Biochemist: The target is the DJ-1/PfpI domain-containing protein from Candidatus Solincola: MDLSGKRIATLLGEGFQDQEALEPIGFFKSHGAEVTIVGEEKGAVHGLHGAILEAERTFNEANISEFDAIFIPGGRSPAYLRKFPDAVGFVRSFAETDKLIATICHAGQLLAAADLVKDLTLTGYPGIKEEMEQAGANFVDQPVVADRNVVSSRLPEDIPVFNEKVKELLSGKAKSSAA

The starting nanobody, numbered sequentially along its chain, is: QVQLVESGGGLVQAGGSLRLSCAVSGRTFSILFTGWFRQAPGKEREFVAGISSDGILRYVADSAKGRFTISRDNAKNSVYLQMDSLKPEDTALYYCAAMPLPYNWKLQDESLYAYWGQGTQVTVSS

Predicted starting complex, target first:
Amino acid sequence: MDLSGKRIATLLGEGFQDQEALEPIGFFKSHGAEVTIVGEEKGAVHGLHGAILEAERTFNEANISEFDAIFIPGGRSPAYLRKFPDAVGFVRSFAETDKLIATICHAGQLLAAADLVKDLTLTGYPGIKEEMEQAGANFVDQPVVADRNVVSSRLPEDIPVFNEKVKELLSGKAKSSAA
Amino acid sequence: QVQLVESGGGLVQAGGSLRLSCAVSGRTFSILFTGWFRQAPGKEREFVAGISSDGILRYVADSAKGRFTISRDNAKNSVYLQMDSLKPEDTALYYCAAMPLPYNWKLQDESLYAYWGQGTQVTVSS
């Protein structure tokens, strides 16, 4: 399987967007990845539409060296997480490894709090455009954007192309046209 | 082949509690999302709550939030629905059901559930 042996930390806070969390997690696991839910506390994290994901580790317990990528779904979760220094610090420290950071929807809010968006080309939920630009980002309206070690997408309809791009970048398989 | 057997239904007074059990047997228990549906007389069958085989994903319908808890016991290959603060409108036939590929976000869509139990009756009197 293309993601066999890959370890992905999914960063979750209260109010995550259910589809944006569940579909990528399912895709990564179905391709052989190990997915760990990381939150500010262990236990139940509630989505906007009834899903509950169990946070297995806290940001203090999670060692960035354990992971090959982080995944940040949208909803209210990024804005919730950016209030916690441990969450922001985890993202900032992980970014120093140059390993893949995969984001969708509102997730750019957490990247901005970690001072990671200046001069970065990214996409996201259209409603965060002004906020991202004020933080120095080059915000574009595209289904998926890859710049440096950051992959970003906008909305649930972008999840299929998002998933394929993450798989491509994380597995190391590049098509001649996609390099 | 997966088989699902419900138990724990019965008659209870309003405000009471019941615990429904779903014993899951067959070759693929570890890759399932197992949930509870209910059908009240004259109504459409509706999703109540469910849990993935790894225990990481749960889903609870709005009508059940705060009152019902879904859990699992891998050693017994069982899924439990703890129902507290029961109301007469919770009276229904409760079905255990299972879906392959547990991280499907359409967890309430009964058409995606491949395996079904026979149901257990819950009756809540006032």

Structural biologist: Every structure and change in binding here is computed, not measured.

Biochemist: What does L32G in the binder's CDR1 do?

Structural biologist: L32 has no stable contact with the target. The replacement is expected to enhance affinity, so this variant becomes the reference. Glycine makes no lasting contact either, leaving the gain unexplained.

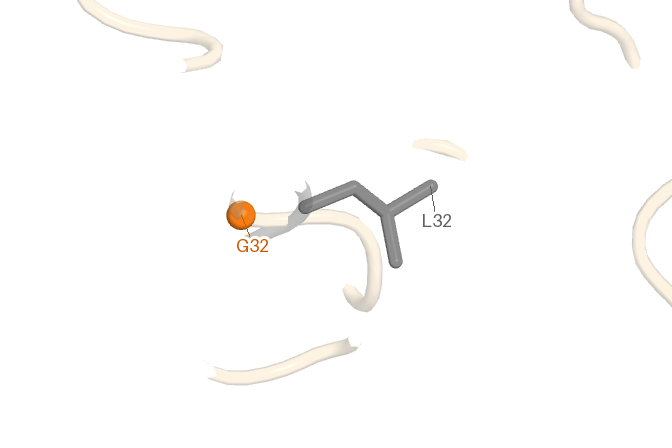
L32G, with no target residue near enough to draw; close-ups show old side chains gray, new ones orange and target residues blue. Here and below, any dashes link polar atoms that lie close in one sampled model; the text follows the consensus of the predictions, so the two can differ.

Biochemist: And G55R+W105V?

Structural biologist: G55 in CDR2 grazes target E54. W105 in CDR3 rests against the target's helical Q19, L22 and E23, hydrogen-bonding to E23. The pair is expected to reduce affinity greatly. Arginine still only grazes E54, valine loses Q19 and the hydrogen bond, and binder Y103 leaves target L22, I25 and G26.

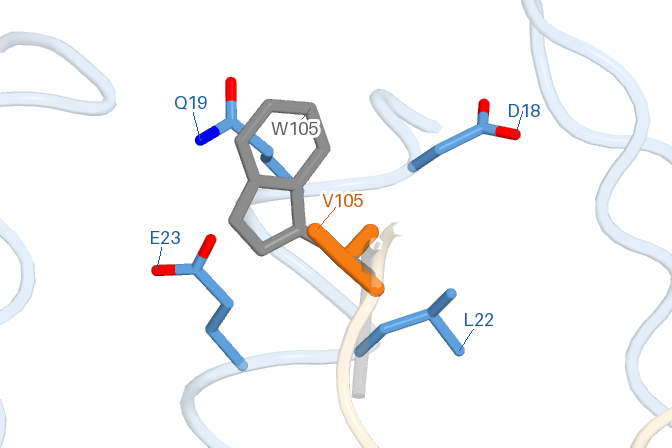
W105V with target D18, Q19, L22 and E23.

Biochemist: What about W105V alone?

Structural biologist: Replacing that tryptophan on Q19, L22 and E23 is expected to reduce affinity sharply. Valine reaches the same residues but cannot hydrogen-bond, and binder Y103 loses target L22 and I25. In this reference, the large ring may support its neighbors.

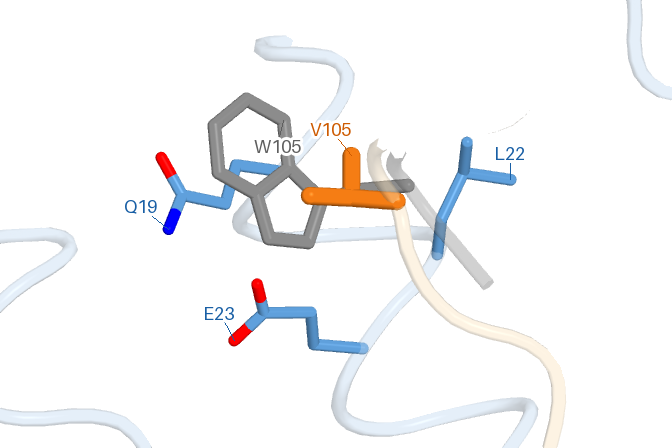
W105V with target Q19, L22 and E23.

Biochemist: How does Y103H fare?

Structural biologist: Y103 lies across the target's helical L22, I25, G26 and K29. Histidine is expected to reduce affinity substantially. It makes no stable contact, probably being too small and polar to cover this largely nonpolar patch.

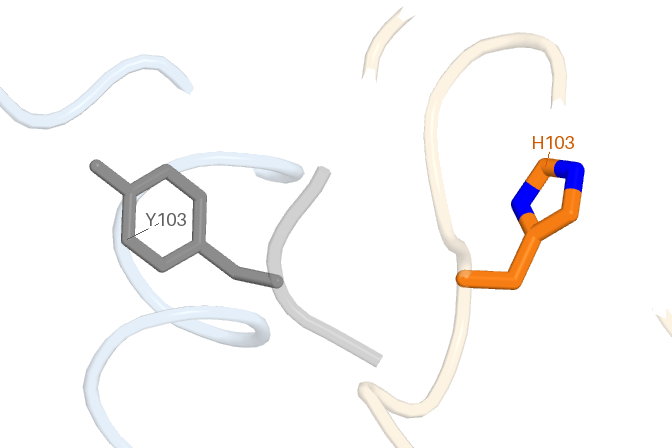
Y103H, with the old binder laid onto the new pose and no target residue near enough to draw.

Biochemist: What about I56H+L57A in CDR2?

Structural biologist: I56 touches target E56 and pairs backbones with target E54, while L57 nestles against target L22 and L53. The variant is expected to reduce affinity greatly. Histidine adds a hydrogen bond to E56, but alanine misses L22. Lost hydrophobic packing is a plausible cause, though neither replacement is isolated.

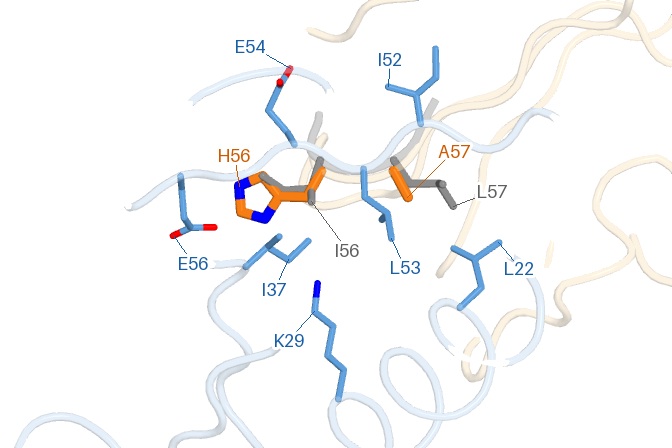
I56H+L57A with target L22, K29, I37, I52, L53, E54 and E56.

Biochemist: And Y59T+W105Q?

Structural biologist: Y59 covers target H49, G50 and A51 and hydrogen-bonds to the H49 backbone; W105 sits on Q19, L22 and E23. Together the replacements are expected to reduce affinity severely. No reliable binding arrangement emerges, perhaps because both aromatic surfaces disappear at once.

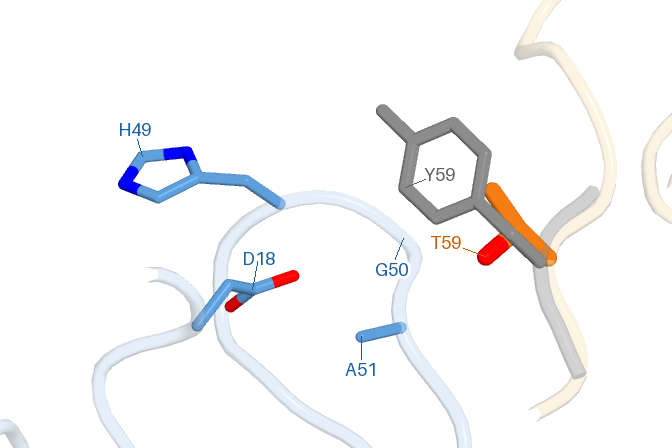
Y59T, laid onto the earlier design's pose, with target D18, H49, G50 and A51.

Biochemist: What happens with I56L+W105V?

Structural biologist: I56 meets target E54 and E56, and W105 the Q19–E23 stretch. This is expected to reduce affinity. Leucine adds packing against E54, while valine loses Q19 and the E23 hydrogen bond. The drop is milder than with W105V alone, hinting that leucine helps.

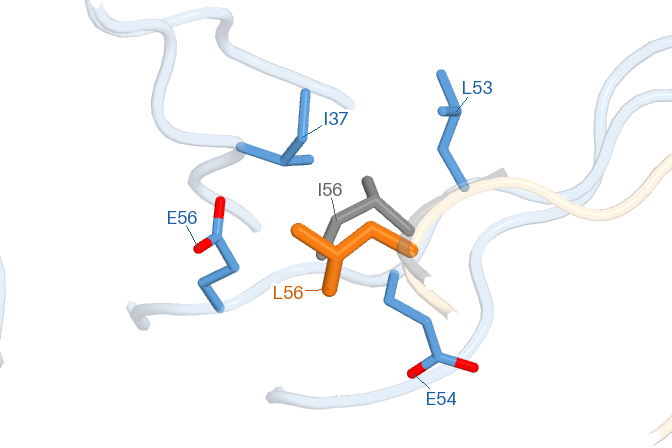
I56L with target I37, L53, E54 and E56.

Biochemist: And L57I+Y103D?

Structural biologist: L57 contacts target L22 and L53, and Y103 the helix from L22 to K29. The combination is expected to reduce affinity greatly. Isoleucine keeps leucine's partners, but aspartate holds on to nothing. A short, charged side chain probably suits that patch poorly, although isoleucine may share the blame.

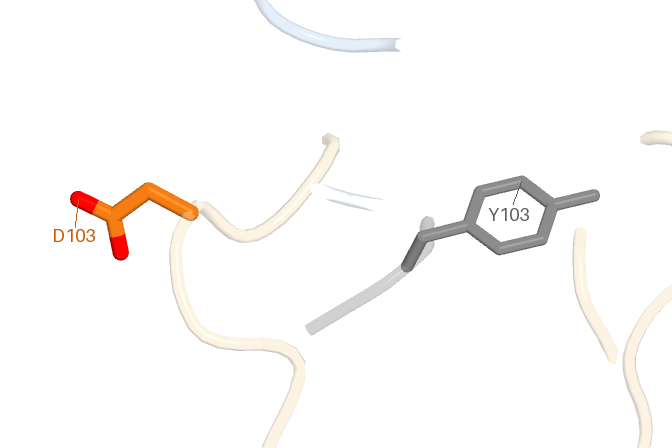
Y103D, with the old binder laid onto the new pose and no target residue near enough to draw.

Biochemist: What about I56L+P102E?

Structural biologist: I56 lies by target E54 and E56, while P102 in CDR3 has no lasting partner. The pair is expected to enhance affinity and becomes the reference. Leucine keeps the backbone hydrogen bond and adds packing on E54; glutamate forms a salt bridge with target K29. Both could contribute.

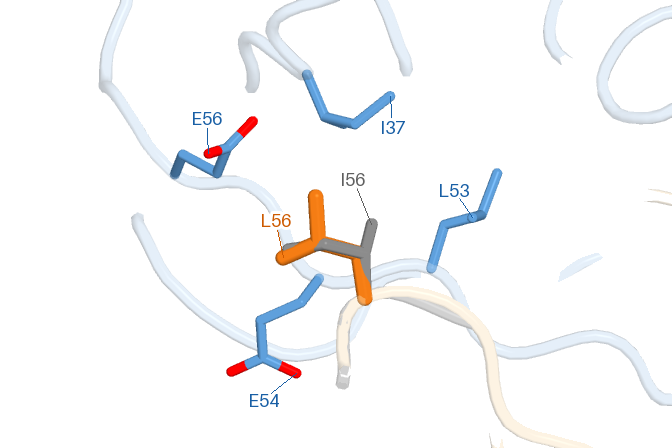
I56L with target I37, L53, E54 and E56.

Biochemist: And F29L+E102P?

Structural biologist: Binder F29 in CDR1 has no stable target contact, and E102 pairs with target K29. This variant is expected to reduce affinity. Neither new residue engages the target, so the missing salt bridge is the likeliest reason, though F29L could matter too.

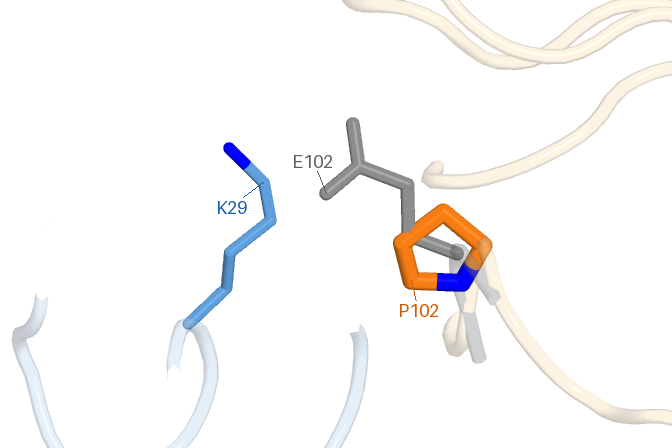
E102P with target K29.

Biochemist: How about L57Q+Y59L?

Structural biologist: L57 sits on target L22 and L53, and Y59 now on G50 and A51. These replacements are expected to reduce affinity sharply. Glutamine adds target I25 and leucine trades G50 for L22, but the binder shifts and its E102 salt bridge breaks. Placing a polar amide among hydrophobic residues may also be costly.

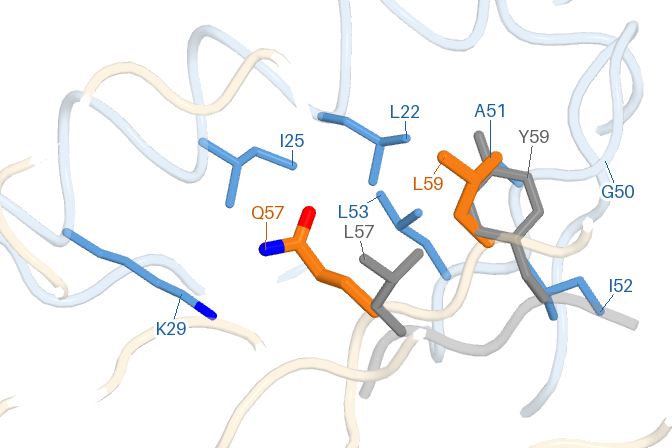
L57Q+Y59L with target L22, I25, K29, G50, A51, I52 and L53.

Biochemist: What does D54S+L57I do?

Structural biologist: Binder D54 forms a salt bridge with target K29, and L57 touches L22 and L53. The variant is expected to reduce affinity greatly. Neutral serine loses K29, while isoleucine keeps both partners. The missing charge may matter, but the two effects cannot be separated here.

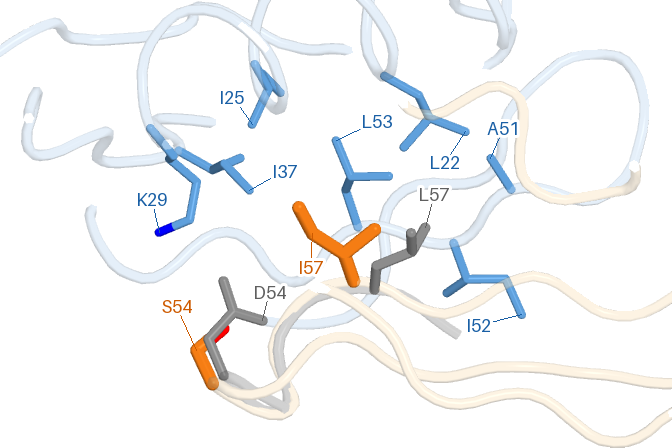
D54S+L57I with target L22, I25, K29, I37, A51, I52 and L53.

Biochemist: And F29S+W105V?

Structural biologist: F29 has no regular partner, and W105 now touches target Q19 and E23. The pair is expected to enhance affinity and is carried forward as the reference. Serine makes no stable contact, and valine settles against target D18 and Q19. The contacts don't explain why valine works now. F29S or the intervening I56L+P102E may change what this position needs.

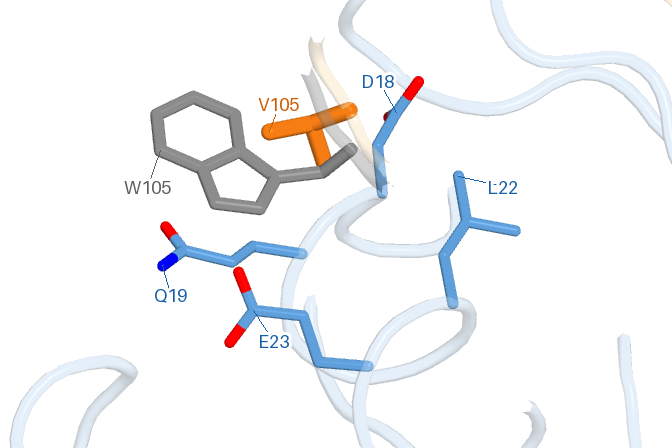
W105V with target D18, Q19, L22 and E23.

Biochemist: What about D54S+R58K?

Structural biologist: D54 pairs with target K29. R58 packs against and pairs backbones with target I52, and forms a salt bridge with target E54. This variant is expected to reduce affinity severely, and no dependable pose is found. Serine removes a charge, and lysine, though positive, may not reproduce arginine's reach.

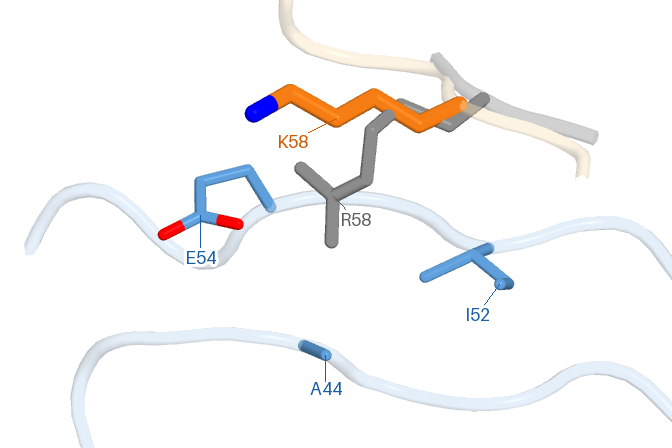
R58K, laid onto the earlier design's pose, with target A44, I52 and E54.

Biochemist: And L57W+R58L?

Structural biologist: L57 fits against target L22 and L53, while R58 engages I52 and E54. Replacing both is expected to reduce affinity greatly. The model cannot place the binder with confidence. Tryptophan may be too bulky, and leucine cannot form a salt bridge.

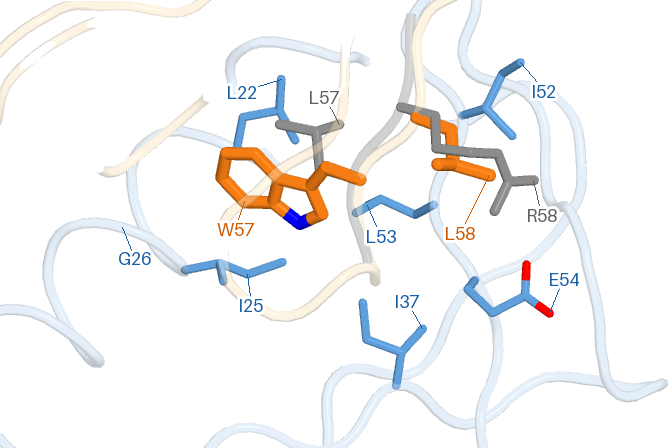
L57W+R58L, laid onto the earlier design's pose, with target L22, I25, G26, I37, I52, L53 and E54.

Biochemist: How does Y59V+N104Y fare?

Structural biologist: Y59 covers target G50 and A51, and N104 only brushes target L22. The pair is expected to reduce affinity substantially. Valine scarcely reaches G50 and A51. The new tyrosine contacts L22, I25 and G26 and hydrogen-bonds to K29, but binder Y103 loses L22 and I25, suggesting the rings compete for one patch.

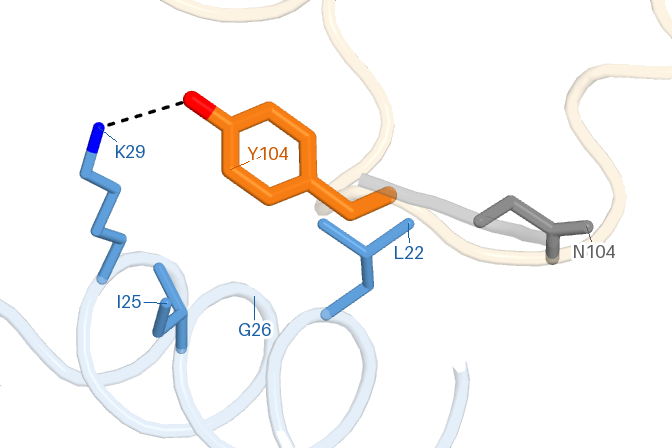
N104Y with target L22, I25, G26 and K29.

Biochemist: What about R58Y+E102Y?

Structural biologist: R58 lies on target I52 and pairs with E54, while E102 pairs with K29. Two tyrosines are expected to reduce affinity sharply. Y58 retains I52 and hydrogen-bonds to E54, but Y102 finds no stable partner. That hydrogen bond probably cannot make up for the lost salt bridges.

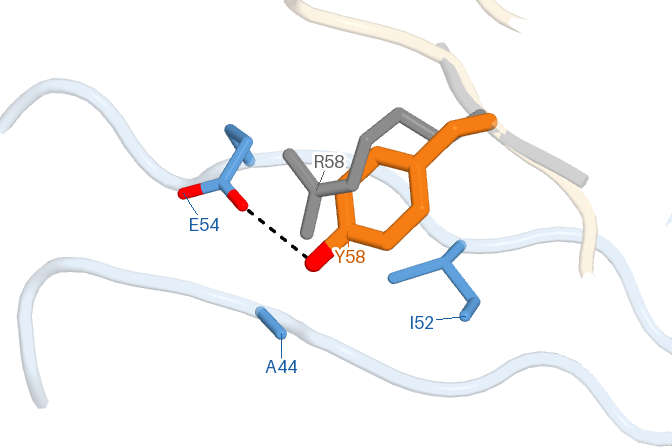
R58Y with target A44, I52 and E54.

Biochemist: And L57I alone?

Structural biologist: L57 sits against target L22 and L53. Isoleucine is expected to reduce affinity greatly. It keeps both partners, though binder Y103 loses L22. The contacts explain little, but branching nearer the backbone may spoil the fit. L57I could therefore account for much of the loss in the earlier pairs containing it.

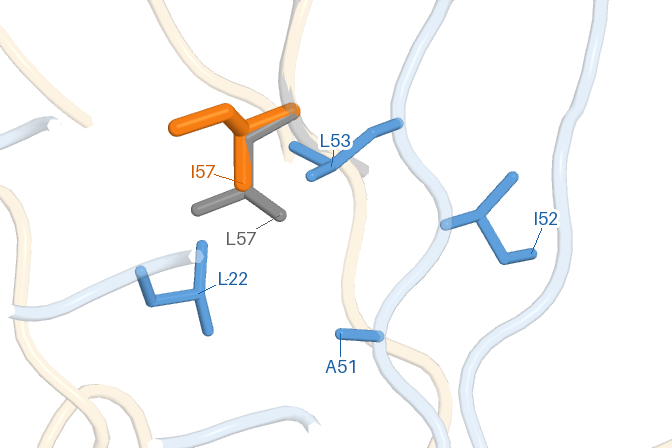
L57I with target L22, A51, I52 and L53.

Biochemist: Which design is best overall?

Structural biologist: The one carrying F29S+L32G+I56L+P102E+W105V. It has a confidently modelled interface and far higher predicted affinity than the start: QVQLVESGGGLVQAGGSLRLSCAVSGRTSSIGFTGWFRQAPGKEREFVAGISSDGLLRYVADSAKGRFTISRDNAKNSVYLQMDSLKPEDTALYYCAAMPLEYNVKLQDESLYAYWGQGTQVTVSS

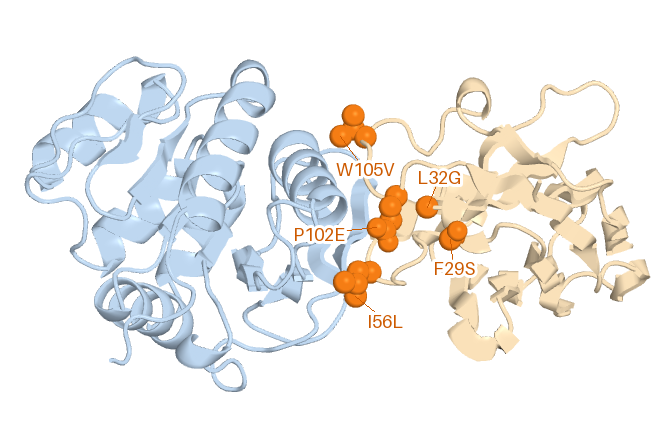
The final complex, with the target pale blue, the binder pale orange and side chains differing from the start as orange spheres.

Biochemist: So what does this target want from a binder?

Structural biologist: The predictions favor CDR2 running along the target's G50–E54 strand, with backbone hydrogen bonds from binder positions 56 and 58. They favor leucine specifically at 57, against L22 and L53, and tyrosine at 103, across the L22–K29 helix. Less directly, they support leucine at 56, tyrosine at 59 over G50 and A51, arginine at 58 opposite target E54, and acidic residues at 54 and 102 around target K29.

They argue against reshaping 57, putting smaller polar residues at 103, removing those charges or adding a competing ring at 104. Small residues at CDR1 positions 29 and 32 accompany predicted gains without steadily touching the target. Position 105 depends on context: tryptophan is favored early, and valine only alongside the other retained replacements.